Biochemist: The target is a type II toxin-antitoxin system RelE/ParE family toxin from Longimicrobium sp.

Target sequence: MNDDVQVVPTEWFVRDVRRLSANLRARVDRRIRELGKKGWVASARSRDVAELDDGIWELRVLGQGTAFRVLFFLDPRYPGRRVVLMACVAKASMKKAHVMTSEIERAKARRAQWLPQEMTR

Starting nanobody, numbered sequentially: QVQLVESGGGLVQAGGSLRLSCAVSGRTFSDYNMGWFRQAPGKEREFVAGISSNGRLTYVADSAKGRFTISRDNAKNSVYLQMDSLKPEDTALYYCAAFSFILIVFEPREDEVAYWGQGTQVTVSS

Co-folded model of the target and the binder:
Amino acid sequence: MNDDVQVVPTEWFVRDVRRLSANLRARVDRRIRELGKKGWVASARSRDVAELDDGIWELRVLGQGTAFRVLFFLDPRYPGRRVVLMACVAKASMKKAHVMTSEIERAKARRAQWLPQEMTR
Amino acid sequence: QVQLVESGGGLVQAGGSLRLSCAVSGRTFSDYNMGWFRQAPGKEREFVAGISSNGRLTYVADSAKGRFTISRDNAKNSVYLQMDSLKPEDTALYYCAAFSFILIVFEPREDEVAYWGQGTQVTVSS
Repeated sequence: MNDDVQVVPTEWFVRDVRRLSANLRARVDRRIRELGKKGWVASARSRDVAELDDGIWELRVLGQGTAFRVLFFLDPRYPGRRVVLMACVAKASMKKAHVMTSEIERAKARRAQWLPQEMTR
Repeated sequence: QVQLVESGGGLVQAGGSLRLSCAVSGRTFSDYNMGWFRQAPGKEREFVAGISSNGRLTYVADSAKGRFTISRDNAKNSVYLQMDSLKPEDTALYYCAAFSFILIVFEPREDEVAYWGQGTQVTVSS
């Protein structure tokens, strides 16, 4: 029996997704549900996810003519059992090197803000 | 191994209020996103409201928006559904649910529930 894998959104992620068209939101939704159903071990072996830097991961979401990345980290209190969604960004905005680095650093800052709040609760 | 026990159901007149409670046993209550589903006779079970594990994000289905409020108290291992301005169409068996995953932006599906309660009956008379 596989252990449960939880997918936890953040307020930042929710705001990002709410700015998307209904069609793009549905594609993001479907991909995230697939991640949760596969579980972490199977997802990590697929081409759907990749580690970017220092435990910041991306989940690839393809739209017709537009690609998005869901940035997430694994909650260190629950290795492989809790995925925390931090952002949803358009691939076009990540094509430039400094934009990609900026999004990753922002995700790290969000993680640094989020984890202490969860650890005190 | 999580057990969910609902309470607070009953008979109420239209326009009235009820507060449902869900006591959650097990060591990992604070790990789970929680929610409520309901099933009226002859209908499919439908999502009512959900709340994230840390309590900061909530979602209420359109049929209950503005009337129902979900909350949780992680110190008491409990989830609550405050139901105001009740209508006869709210009559249903209400189930507490613990999710293996949930997207607050989107309604969760039944196959995403890891644990169900046995349900508590809510009956709203005209």

Structural biologist: Every structure and every gain, loss or tie discussed here is computed, not measured.

Biochemist: What does S53W/V105S/F106L do, spanning CDR2 and CDR3?

Structural biologist: The calculation disfavors it, and the variant cannot be placed reliably. Originally, S53 grazes target V8, V105 meets target V14 and V17, and F106 lies against target V17, R25 and D29. Serine at 105 may sacrifice hydrophobic contact, but the edits cannot be separated.

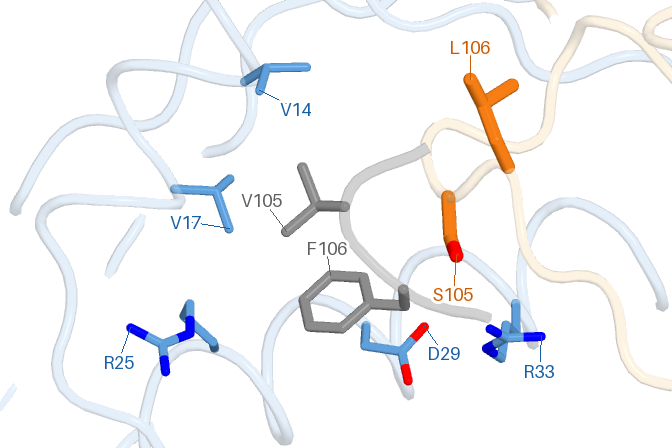
F106L and V105S, overlaid on the earlier pose near target V14, V17, R25 and D29, with old side chains gray, new ones orange and target residues blue. These views use one predicted model apiece and draw its polar contacts as dashes; the text follows the consensus of the predictions, so the two can differ.

Biochemist: And R109I, in CDR3?

Structural biologist: It is inferior by the score, with no dependable pose. R109 forms a salt bridge with target D29 and leans on target R33. Isoleucine removes a positive charge near target R33 and K37, but losing arginine's reach and polarity may cost more.

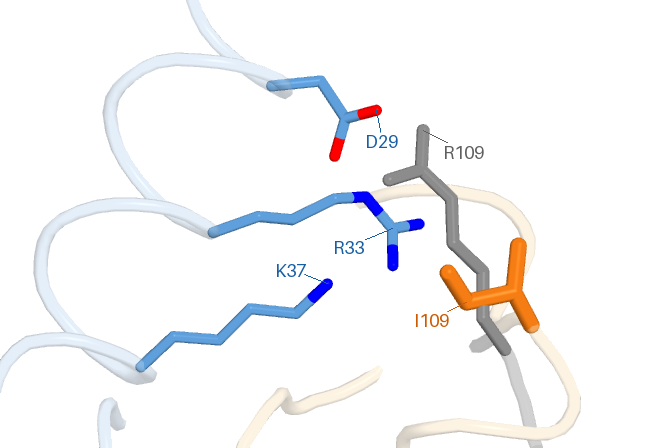
R109I beside target D29, R33 and K37.

Biochemist: What about S100N, in the same loop?

Structural biologist: It is predicted to boost binding and becomes the baseline. Serine rests against target D4, whereas asparagine lightly brushes the target's D4 to V7 stretch. A longer polar side chain may suit this segment, though such faint contacts explain little.

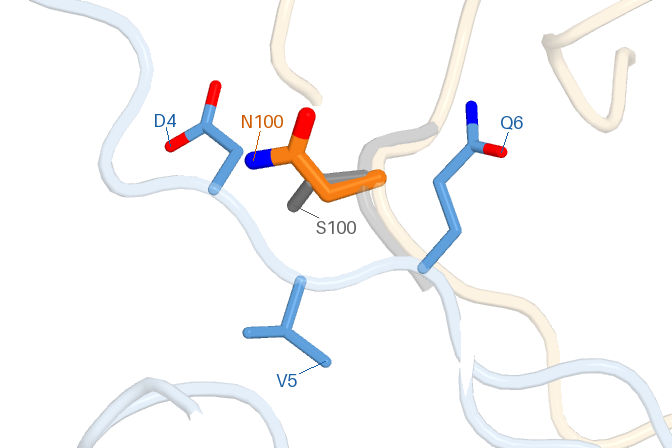
S100N with target D4, V5 and Q6.

Biochemist: Suppose E112D shortens the acid in CDR3?

Structural biologist: That is disfavored by the calculation. Both acids form a salt bridge with target R33, so the contacts offer no clear reason.

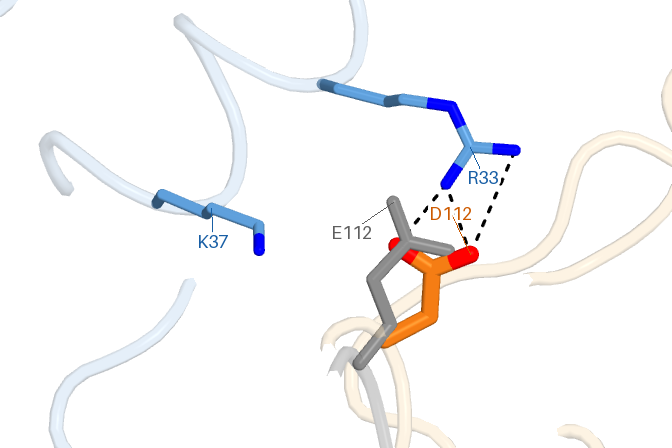
E112D near target R33 and K37.

Biochemist: How does S30G/N100G/F106L fare?

Structural biologist: It is predicted to be damaging, and its placement is uncertain. In the baseline, the backbone of CDR1's S30 hydrogen-bonds to target R121. The glycines could loosen their loops, but F106's contacts are also at stake, so the cause is unresolved.

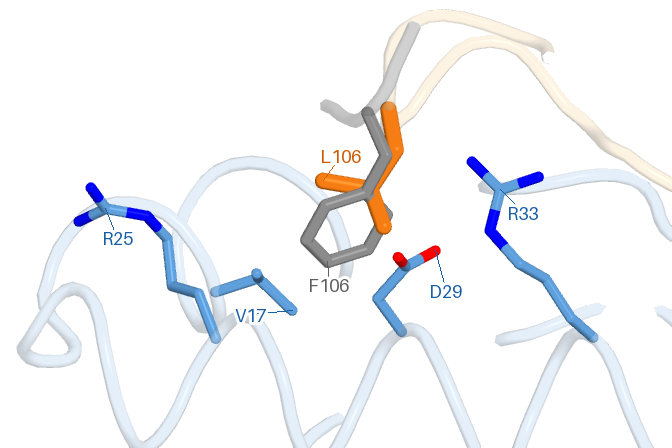
F106L superimposed on the earlier pose, by target V17, R25 and D29.

Biochemist: And S53P/L57F, both in CDR2?

Structural biologist: This variant is inferior by the score. S53 only grazes target R121, and proline finds no lasting contact. F57 keeps leucine's partners, target P9, T10 and E11, and adds V14. However, binder R56 trades target Q117 for a salt bridge with E11, and binder L103 leaves target I32. The ring may disturb the wider fit.

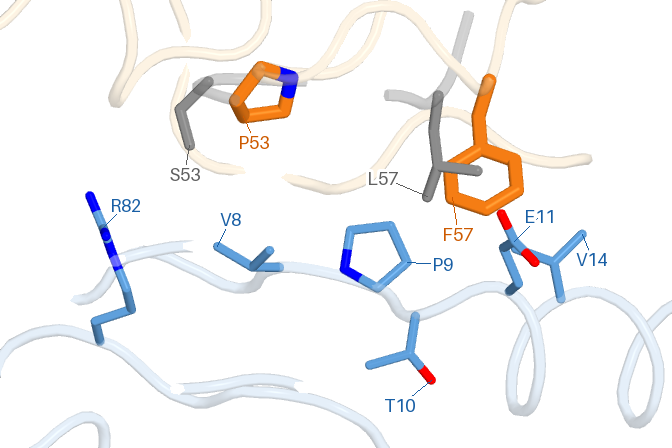
L57F and S53P with target V8, P9, T10, E11 and V14.

Biochemist: What does R109Y give?

Structural biologist: It is predicted to diminish binding. Tyrosine still lies against target R33, without the like charge, but binder F101 loses R33 and binder L57 loses target T10. Arginine has no D29 salt bridge in this baseline, so that bond alone cannot explain its advantage.

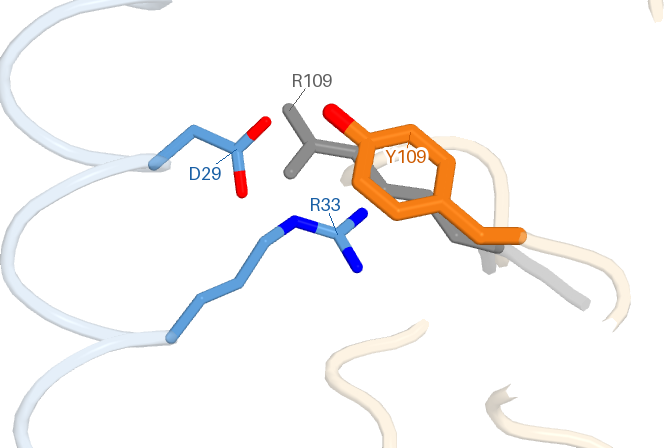
R109Y alongside target D29 and R33.

Biochemist: What happens with N54S/N100S/F106L?

Structural biologist: The calculation strongly disfavors it and yields no trustworthy pose. CDR2's N54 hydrogen-bonds to target E118, which serine may be too short to reach. N100S also undoes the earlier gain, but no edit is isolated.

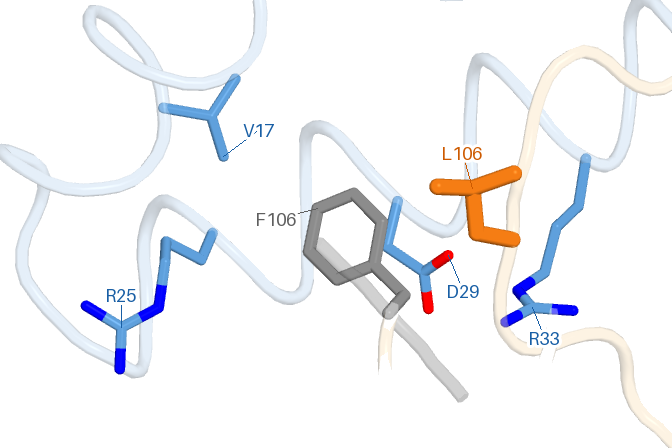
F106L mapped onto the earlier pose, near target V17, R25 and D29.

Biochemist: And F101Y/I102F/F106L, all in CDR3?

Structural biologist: It is superior by the score, and all three edits enter the baseline. F101 contacts target V7, R33 and G36. Y101 lies against target D29, I32 and R33, hydrogen-bonding to D29's side chain and the backbones of D29 and R33. Position 102 remains peripheral, L106 exchanges target V17 for A26, and binder L103 gains target F13 and L85. A ring with a hydroxyl plausibly suits this partly polar helix, though the credit belongs to the set.

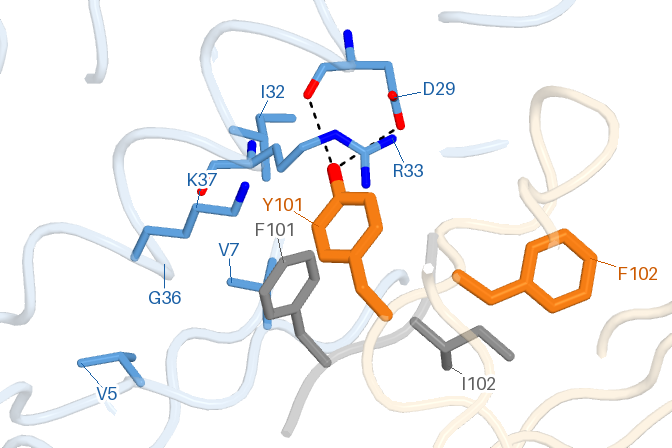
F101Y and I102F with target V7, D29, I32 and R33.

Biochemist: What about L57F alone?

Structural biologist: It is predicted to be very damaging, with no reliable placement. Leucine fits against target P9, E11 and V14, where a rigid, larger ring may be hard to accommodate.

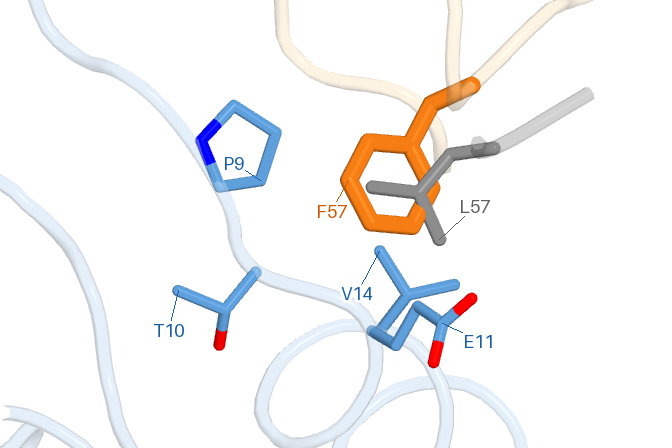
L57F beside target P9, T10, E11 and V14.

Biochemist: How about R56K/Y59F/V105A?

Structural biologist: The calculation disfavors it. K56 retains arginine's contact with target E11 and hydrogen bond to Q117, while F59 loses tyrosine's faint touch on target R18. The pose shifts: position 105 leaves target V14 and V17 for R25 and D29, and binder Y101 loses its hydrogen bonds to D29. Alanine may be too small to anchor the loop, although it is not tested alone.

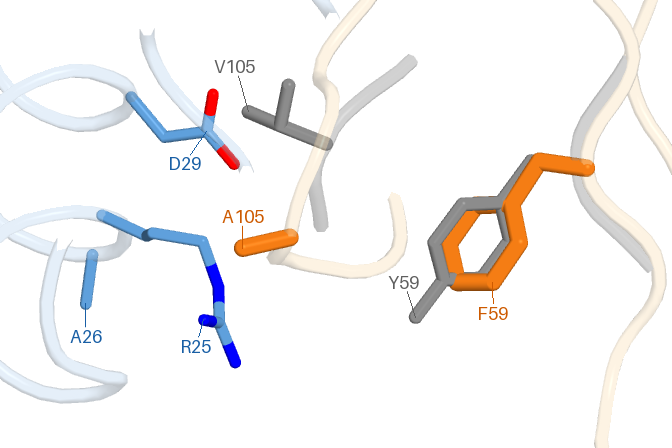
V105A and Y59F near target R25, A26 and D29, with the old binder overlaid on the new pose.

Biochemist: What comes of S53E/L57M/L103R?

Structural biologist: It is far inferior by the score, and the pose is unresolved. S53's backbone bond to target R121 and L57's contacts are both in question. My main suspect is the charge at 103 in CDR3, where leucine nestles among the target's hydrophobic V7, P9, F13, I32 and L85.

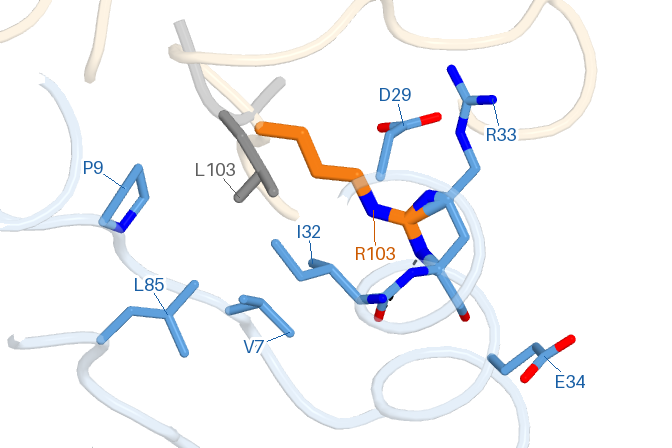
L103R with target V7, P9, I32 and L85.

Biochemist: And S53P/E112D together?

Structural biologist: The pair is predicted to be advantageous and is carried forward. Position 53 swaps its backbone bond to target R121 for contact with target V8, a reasonable partner for proline's nonpolar ring. D112 keeps the salt bridge to target R33, and binder D31 regains its hydrogen bond to target Y78. Both edits appeared in disfavored variants, so their value seems to depend on context.

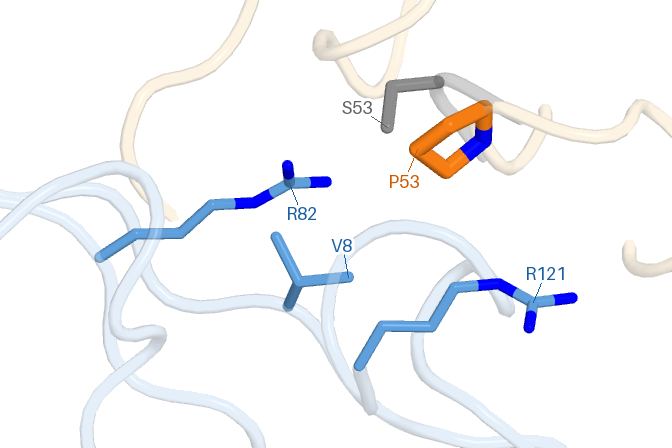
S53P near target V8, R82 and R121.

Biochemist: What does N54P/L57F do?

Structural biologist: It is predicted to diminish binding greatly. Position 54 moves from skimming target E11 to skimming E118. F57 adds target T10 to leucine's E11 and V14, but binder R56 loses E11, Y32 loses target Q6, and N100 loses its hydrogen bond to target D3's backbone. Consecutive prolines may strain CDR2, and the ring may again fit poorly.

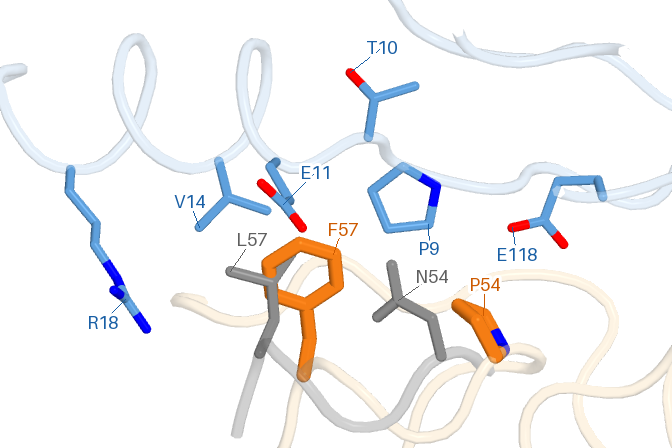
L57F and N54P with target T10, E11, V14 and E118.

Biochemist: And L103D by itself?

Structural biologist: The calculation heavily disfavors it, leaving no credible pose. L103 now rests against target D29 and I32. Aspartate would remove hydrophobic contact and put one acid beside another, both likely costs.

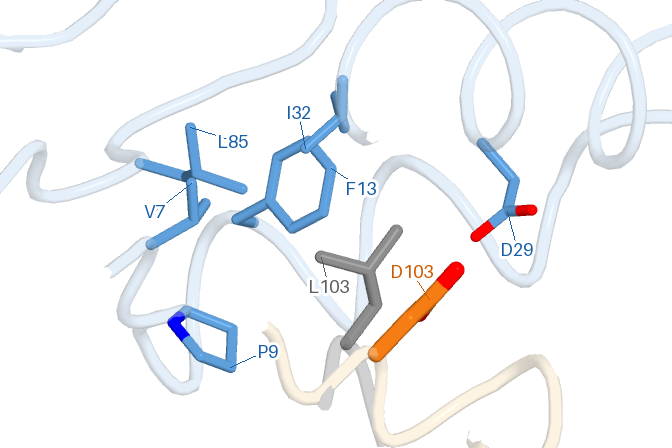
L103D near target F13, D29, I32 and L85.

Biochemist: What about L103D/I104T/D111E, within CDR3?

Structural biologist: That is far inferior by the score. D103 sits near the like charge of target D29 and loses leucine's contact with target I32. T104, like isoleucine, only brushes target P9, V14 and R18. E111 forms a salt bridge with target K37, where aspartate had no lasting contact, but this apparently cannot compensate.

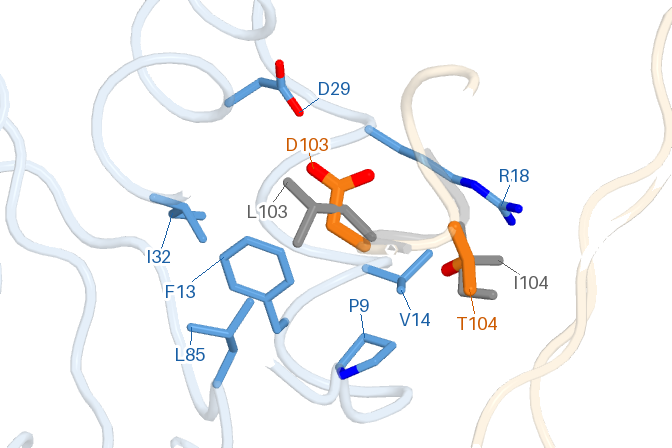
L103D and I104T with target P9, V14, R18, D29 and I32.

Biochemist: Which design is best overall?

Structural biologist: The one carrying S53P/S100N/F101Y/I102F/F106L/E112D. It is far superior to the start by the score, although its predicted interface is only moderately certain.

Final sequence: QVQLVESGGGLVQAGGSLRLSCAVSGRTFSDYNMGWFRQAPGKEREFVAGISPNGRLTYVADSAKGRFTISRDNAKNSVYLQMDSLKPEDTALYYCAAFNYFLIVLEPREDDVAYWGQGTQVTVSS

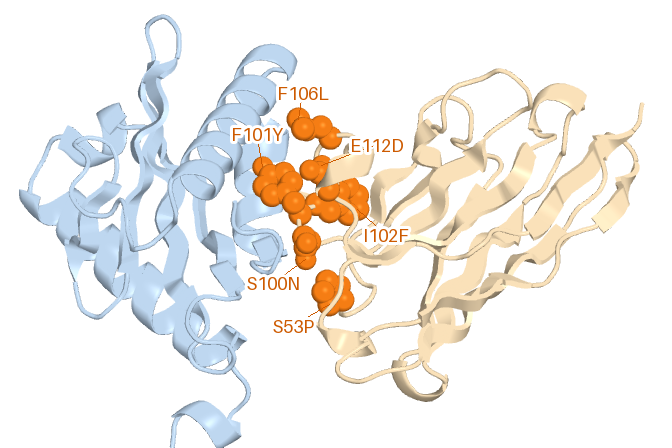
The whole final complex, with the target pale blue, the binder pale orange and side chains that differ from the start as orange spheres.

Biochemist: So what does this target want from a binder?

Structural biologist: The predictions favor a CDR3 that combines hydrophobic contact with well-placed polar groups. L103 meets target I32, V105 covers target V14 and V17, and Y101 supplies a ring against target V7, I32 and R33 plus hydrogen bonds to D29, which L106 also touches. N100 bonds to the target backbone at D3 and V7. Target R33 pairs with an acid at 112, yet arginine beside it at 109 is preferred to isoleucine or tyrosine.

In CDR1, D31, which is never varied, engages target Q6, Y78 and R82. In CDR2, P53 meets target V8, R56 pairs with target E11, and the aliphatic L57 lies against target E11 and V14.

The predictions argue most clearly against aspartate at 103 and phenylalanine at 57. Arginine at 103 and smaller side chains at 105 also look unfavorable, though only combined edits support that.